Q: The target is a DUF4154 domain-containing protein from Crocinitomicaceae, possibly a single domain of it: MDPEVTQMKDTRSPVKAMYLYNFATLIDWPSEYRKGNFVIGVYGNKEGVYDNLKSKFEGKDIGSQEIVVKNYTSASQISKAHILYVTPRSSAQVGSLNSQFKGKSTLIVSEKSGHLSKGAAINFVVKGTSQKFEINKGNAKKHKLVIADRLLKLASNVVE

The starting design is a 63-residue minibinder: NEAEKVLEVLILQRQAADEKDKKEQEKLIDKLREALKAVDFPSDARFGFYDKNGKVVKSFPIN

Folding the sequences together gives this model.
């Protein structure tokens, strides 16, 4: 019996998890990333985005690949990830993670103002009252990631 | 397929969050609630809209 009265759930996390899933379906990875599982990593603390990815999207297919959701608390834990969502609490690490993944095809998704310039390919933002995202196309290209036009059109901002 | 259902939720969420007319916003929220059921969201989840500081300015239960 739980005595808690009313607790407002994080309402942003479901939307971000849905976006991360759609990034997985609307971005093309190079051929060496098309075997095995499709790995969506959460770098930092476990939180609502991780929980929503795990409960709603783990086990679903991206083409022939099954989604696996992982939480990482250090960069050395990451062997191969298609998407790496860096939590706001860990946002200071975006630059070093970008350097570590040079020459690899990991989509780095951040959530802090200015982090497209720190190497993230996608950065979550709030515009008005809506959860949105912005894209750095140049950073995606450096990692050999091809972004579908539909995703570019959904972005609140696209930097070349 | 599941990707298209999720995309519909994301589009409706954006439209509802940006709608200034209260009657039209409530219609969009009703559509969003229906779309969320198709994605099989947990019954205890709430959906909300926030200002730039992350403060919830409106929220609703999915069911």
């Amino acid at each position: 019996m739980d005595p808690e009265v009313t607790q407002m759930k994080d309402t942003r996390s479901p939307v971000k998890a849905m976006y991360l899933y759609n990034f997985a379906t609307l971005i093309d990875w190079p051929s060496e990333y098309r075997k095995g599982n499709f790995v969506i990593g959460v770098y930092g603390n476990k939180e609502g985005v991780y929980d929503n990815l795990k409960s709603k999207f783990e086990g679903k297919d991206i083409g022939s690949q099954e989604i696996v959701v992982k939480n990482y608390t250090s960069a050395s834990q990451i062997s191969k990830a298609h998407i790496l969502y860096v939590t706001p609490r860990s946002s200071a690490q975006v630059g070093s993670l970008n350097s570590q993944f040079k020459g690899k095809s990991t989509l780095i998704v951040s959530e802090k103002s200015g982090h497209l310039s720190k190497g993230a390919a996608i950065n979550f933002v709030v515009k008005g009252t809506s959860q949105k995202f912005e894209i750095n196309k140049g950073n995606a290209k450096k990692h050999k990631l091809v972004i579908a036009d539909r995703l570019l059109k959904l972005a609140s901002n696209v930097v070349e | 397929n599941e990707a298209e259902k999720v995309l519909e939720v994301l589009i409706l969420q954006r439209q509802a969050a940006d709608e200034k007319d209260k009657k039209e916003q409530e219609k969009l929220i009703d559509k969003l609630r229906e779309a969320l059921k198709a994605v099989d969201f947990p019954s205890d989840a709430r959906f909300g809209f926030y200002d730039k500081n992350g403060k919830v300015v409106k929220s609703f239960p999915i069911n």

How does it sit?

A: All structures and outcomes here come from computation, not measurement. The binder's first helix lays Val6, Val9 and Leu10 against target Met18 and its neighbours, while binder Glu4 and Asp18 form salt bridges with target Arg150 and Lys132. On the binder's first strand, Phe47 rests on target Val15 and Met18, and Tyr50 hydrogen-bonds to target Thr11, Arg12 and Thr129.

Q: What does G48H do in the first strand?

A: The predicted effect is strongly negative. Binder Gly48 only grazes target Thr11, and with histidine there is no reliable pose. A ring may not fit where there was no side chain.

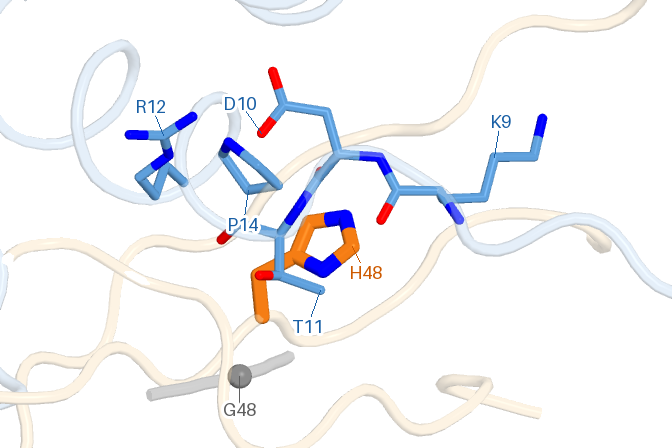
G48H overlaid on the earlier pose near target Thr11 and Pro14, with the old side chain gray, the new one orange and target residues blue. In every panel, a dashed line is a polar contact in that particular model; a bond that most other predictions lack is treated as absent in the text.

Q: And L10V/V39Q, one in each helix?

A: A large negative effect is predicted. Binder Leu10 lies against target Met18, Tyr19 and Asn22, and Val39's backbone bonds to target Lys56. The variant has no dependable placement. Valine's shorter reach could matter, but either edit may be responsible.

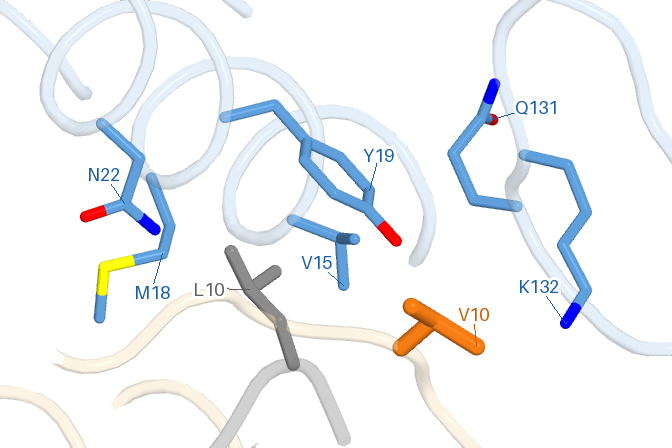
L10V beside target Met18, Tyr19 and Asn22.

Q: What about V6Q/S59P, in the first helix and second strand?

A: This step is also predicted to be strongly negative. Binder Val6 nestles against target Met18, Tyr21 and Phe57, while Ser59 brushes target Met8. No convincing pose remains. Glutamine brings polarity to a greasy patch and proline can disrupt a strand, so both are suspects.

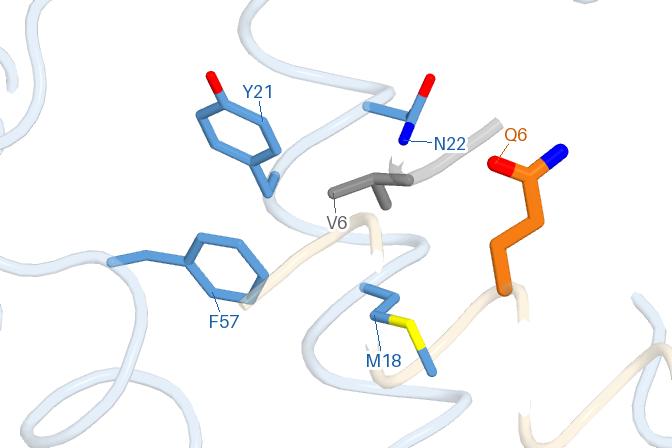
V6Q overlaid on the earlier pose, with target Met18, Tyr21 and Phe57.

Q: How does E2F fare at the start of the first helix?

A: Its predicted effect is positive, and it becomes the running best. Binder Glu2 touches target Tyr21 and Lys60. Phenylalanine keeps both and adds target Phe57, which binder Val6 gives up. A ring probably suits this aromatic patch better than a carboxylate does.

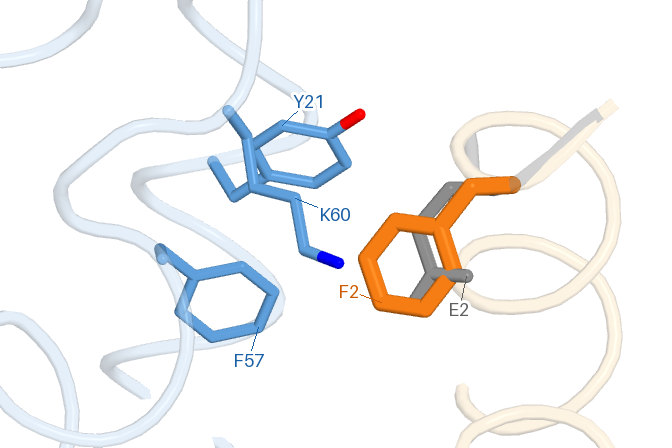
E2F with target Tyr21, Phe57 and Lys60.

Q: What follows from L10F/Y50H?

A: The prediction is negative by a wide margin. Binder Leu10's helix contacts and Tyr50's strand hydrogen bonds give way to an uncertain pose. Phenylalanine may crowd target Met18 and Tyr19, or histidine may fit poorly by target Thr11 and Arg12.

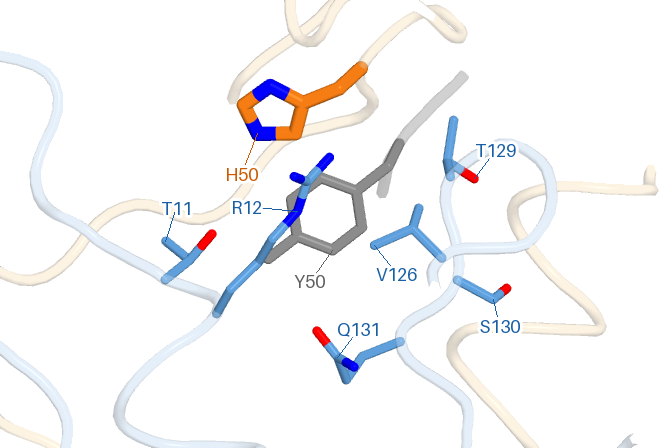
Y50H near target Thr11, Arg12 and Thr129.

Q: And F2Y with the loop edit V56Y?

A: The predicted effect is neutral, so neither is kept. Binder Tyr2 meets the same target residues as Phe2, suggesting that the hydroxyl is tolerated. Binder Tyr56 loses valine's contact with target Met8 and finds no lasting replacement.

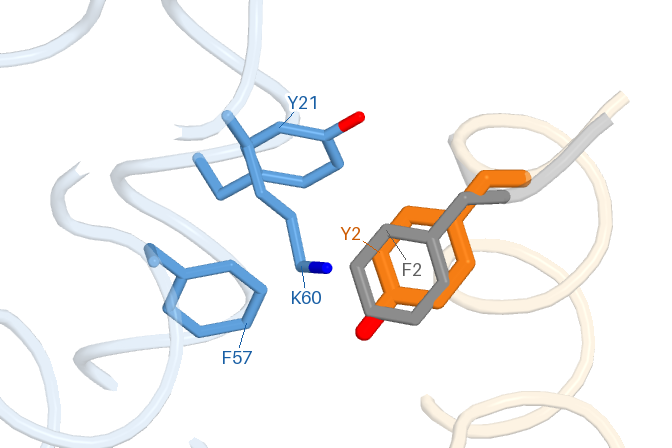
F2Y against target Tyr21, Phe57 and Lys60.

Q: What does F47H/Y50F do to the first strand?

A: It has a large positive predicted effect, and both edits enter the running best. Binder His47 only skims the target, where Phe47 pressed on target Val15 and Met18. Binder Phe50 gives up tyrosine's hydrogen bonds and lies against target Met8, Asp10, Thr11 and Arg12. Binder Gly48 gains a backbone bond to target Thr11, and Lys52 reaches target Val126. The strand may settle better this way, though neither edit can be credited alone.

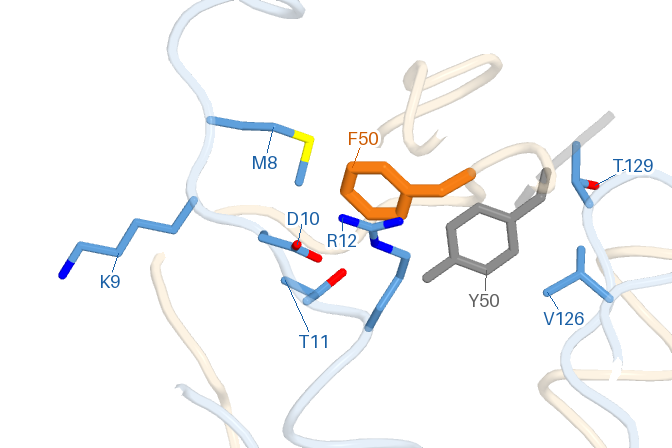
Y50F among target Met8, Asp10, Thr11 and Arg12.

Q: How about V6S with the loop edit D51F?

A: Strongly negative, by prediction. Binder Ser6 retains valine's contacts with target Met18 and Tyr21 and hydrogen-bonds to target Asn22. Binder Asp51 sits at the fringe of target Arg12 and Thr129, whereas Phe51 has no stable partner. The pose shifts, and this pair cannot show which edit moves it.

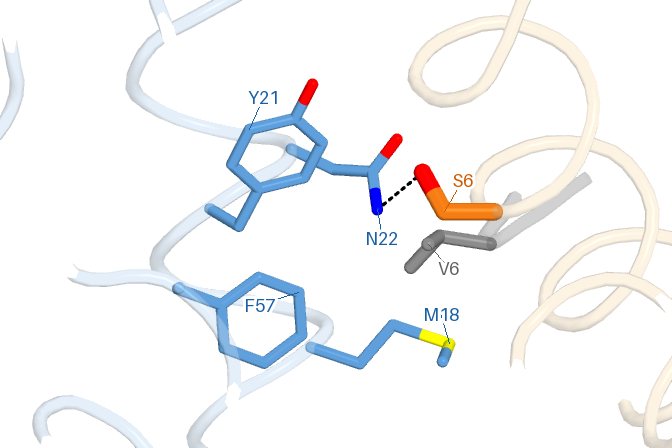
V6S beside target Met18, Tyr21 and Asn22.

Q: What happens with A17F/D51H?

A: The predicted effect is heavily negative. Binder Ala17, late in the first helix, sits against target Ser130 and bonds through its backbone to target Thr129. With both edits, no trustworthy pose emerges. A ring could be too big there, or losing binder Asp51 could unsettle its loop.

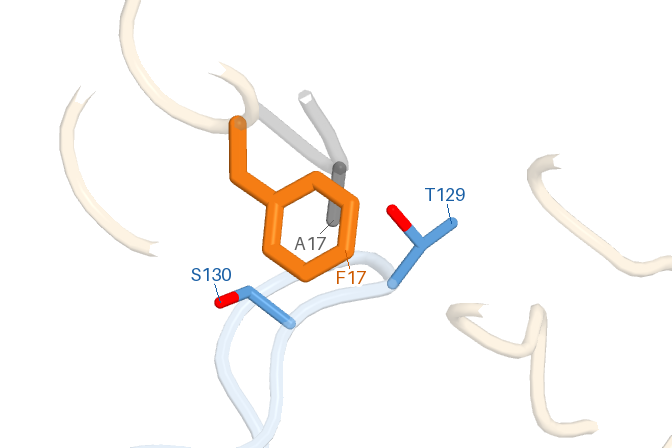
A17F next to target Thr129 and Ser130.

Q: And A3M/G48V?

A: This pair comes out strongly negative in the prediction. Binder Ala3 tucks its helix against target Tyr21 and Thr25, and Gly48's backbone bonds to target Thr11. The variant cannot be placed with confidence. Both edits add bulk at close approaches, and crowding at position 48 would also fit the G48H result.

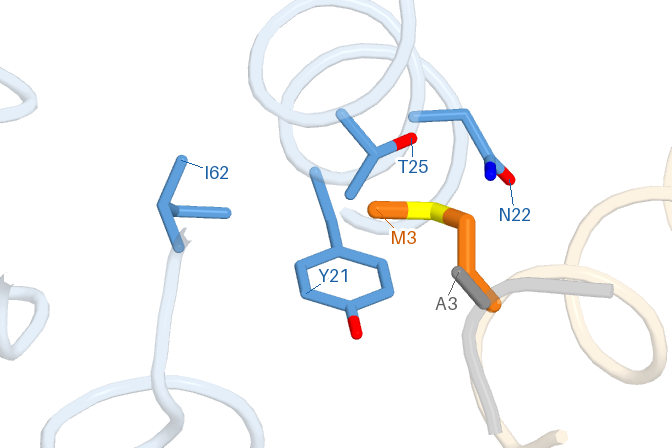
A3M overlaid on the earlier pose, with target Tyr21, Asn22 and Thr25.

Q: What does the loop charge reversal K52E do?

A: Essentially no change is predicted, and the running best stands. Binder Lys52 and Glu52 both rest on target Val126, so the contact probably depends on the side chain's carbon atoms more than its charge.

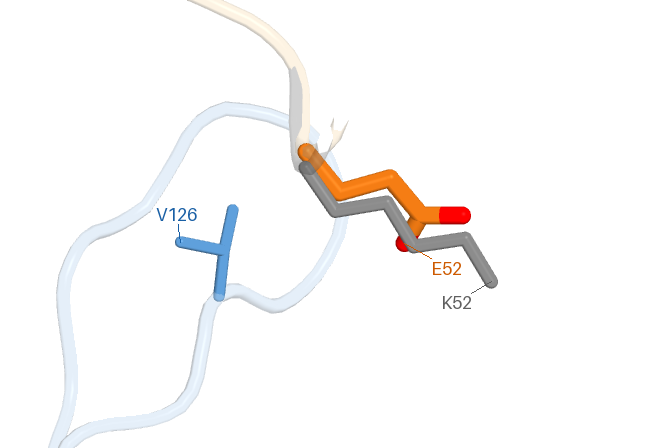
K52E beside target Val126.

Q: What about V6S with the loop edit G54K?

A: The predicted effect is plainly negative. Binder Ser6 again bonds to target Asn22, but the backbone bonds from binder Ala3 and Leu7 to that residue disappear. Binder Lys54 puts a positive charge against target Arg12, which glycine hardly approached. Repulsion, a looser helix, or both could explain the loss.

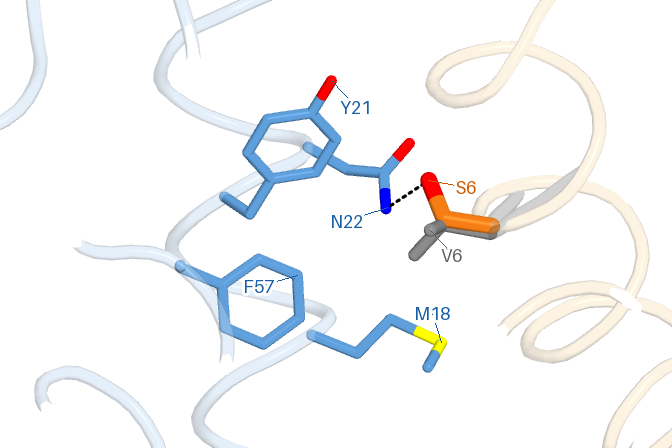
V6S with target Met18, Tyr21 and Asn22.

Q: And F50Y/V57N, one in each strand?

A: Prediction gives a large negative effect. The binder adopts a different pose, with Tyr50 leaving the target Met8 to Arg12 stretch for target Asp28, Pro30 and Val146. Binder Asn57 loses valine's hold on target Thr129. Tyr50 was compatible with the starting pose, so its hydroxyl is not a sufficient explanation.

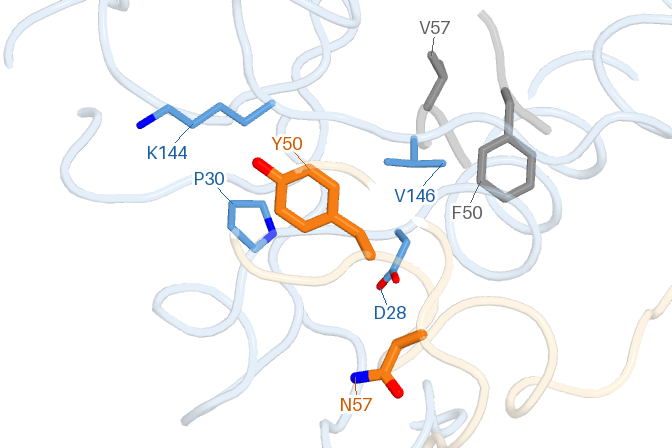
F50Y/V57N with the old binder overlaid on the new pose, near target Asp28, Pro30 and Val146.

Q: What does D51F do alone?

A: On its own, its predicted effect is strongly negative. The pose shifts, binder Phe51 meets target Gln7, and binder Phe50 and Lys52 lose target Arg12 and Val126. Asp51 has little direct contact, so it may matter by shaping the loop. This edit could account for the V6S/D51F result.

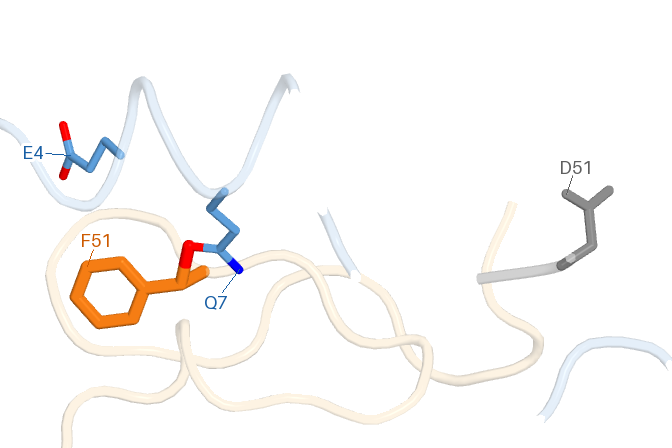
D51F with the old binder overlaid on the new pose, near target Glu4 and Gln7.

Q: How does R14Q/H47F fare?

A: A positive effect is predicted, making this the running best. In the first helix, binder Arg14 bonds to the backbone of target Leu154 but sits near the like-charged target Lys132. Gln14 removes that repulsion, rests against both and hydrogen-bonds to target Tyr19. Binder Gln13 gains bonds to target Tyr19 and Gln131. On the strand, the restored Phe47 presses on target Thr11 and Val15, which histidine only grazed. Either edit, or both, may be helping.

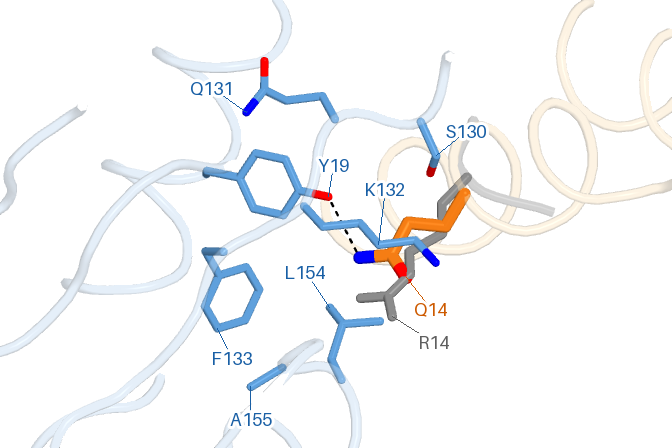
R14Q among target Tyr19, Lys132 and Leu154.

Q: And F47E?

A: Its predicted effect is large and negative, so Phe47 stays. Binder Glu47 makes only glancing contact with target Thr11 and Val15, and Gln13's new hydrogen bonds vanish. Neutral histidine was tolerated despite similarly light contact, so the likely problem is a charge beside a largely nonpolar surface.

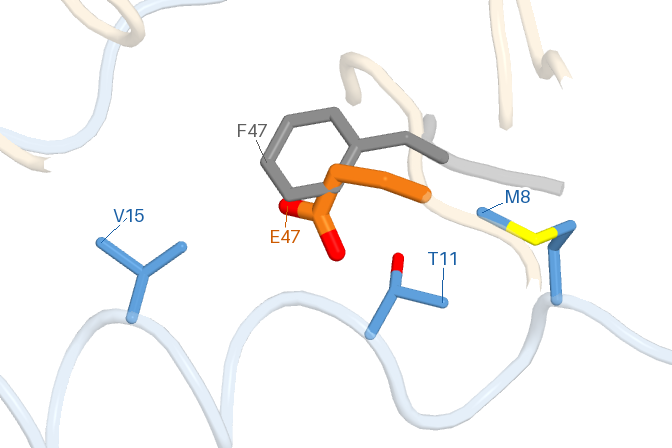
F47E near target Met8, Thr11 and Val15.

Q: Which design is best overall?

A: The one carrying E2F/R14Q/Y50F, with position 47 back at phenylalanine. Its predicted gain over the start is large, and its modelled interface is confident: NFAEKVLEVLILQQQAADEKDKKEQEKLIDKLREALKAVDFPSDARFGFFDKNGKVVKSFPIN

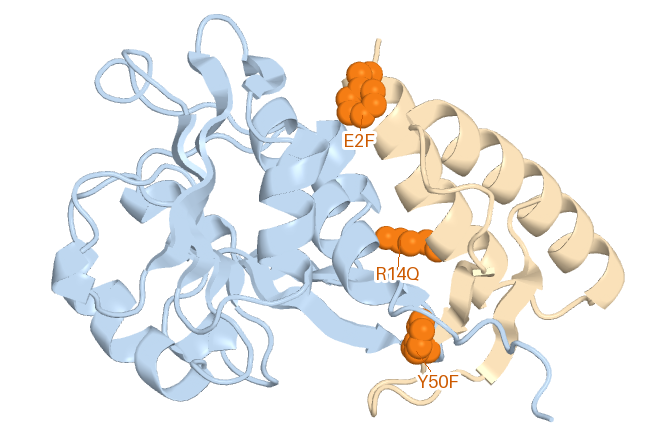
The whole final complex, with the target pale blue, the binder pale orange and side chains that differ from the start as orange spheres.

Q: What does this target want from a binder?

A: The predictions favor a helix with an aromatic ring at position 2, facing target Tyr21 and Phe57, and nonpolar Val6, Val9 and Leu10 over target Met18. The best design has neutral, polar Gln13 and Gln14 by target Tyr19, and acidic Glu4 and Asp18 opposite target Arg150 and Lys132. Along the binder's strand, the predictions favor Phe47 on target Val15, Gly48 close to target Thr11, and Phe50 on target Met8 and Arg12, followed by Asp51 in the loop. Position 52 accepts either charge.

The clearest things to avoid are histidine at binder position 48, glutamate at 47 and phenylalanine at 51. With less certainty, since these edits came in pairs, the predictions also disfavor bulk at 3 and 17, polar side chains at 6, resizing Leu10, and positive charges near target Arg12 or Lys132.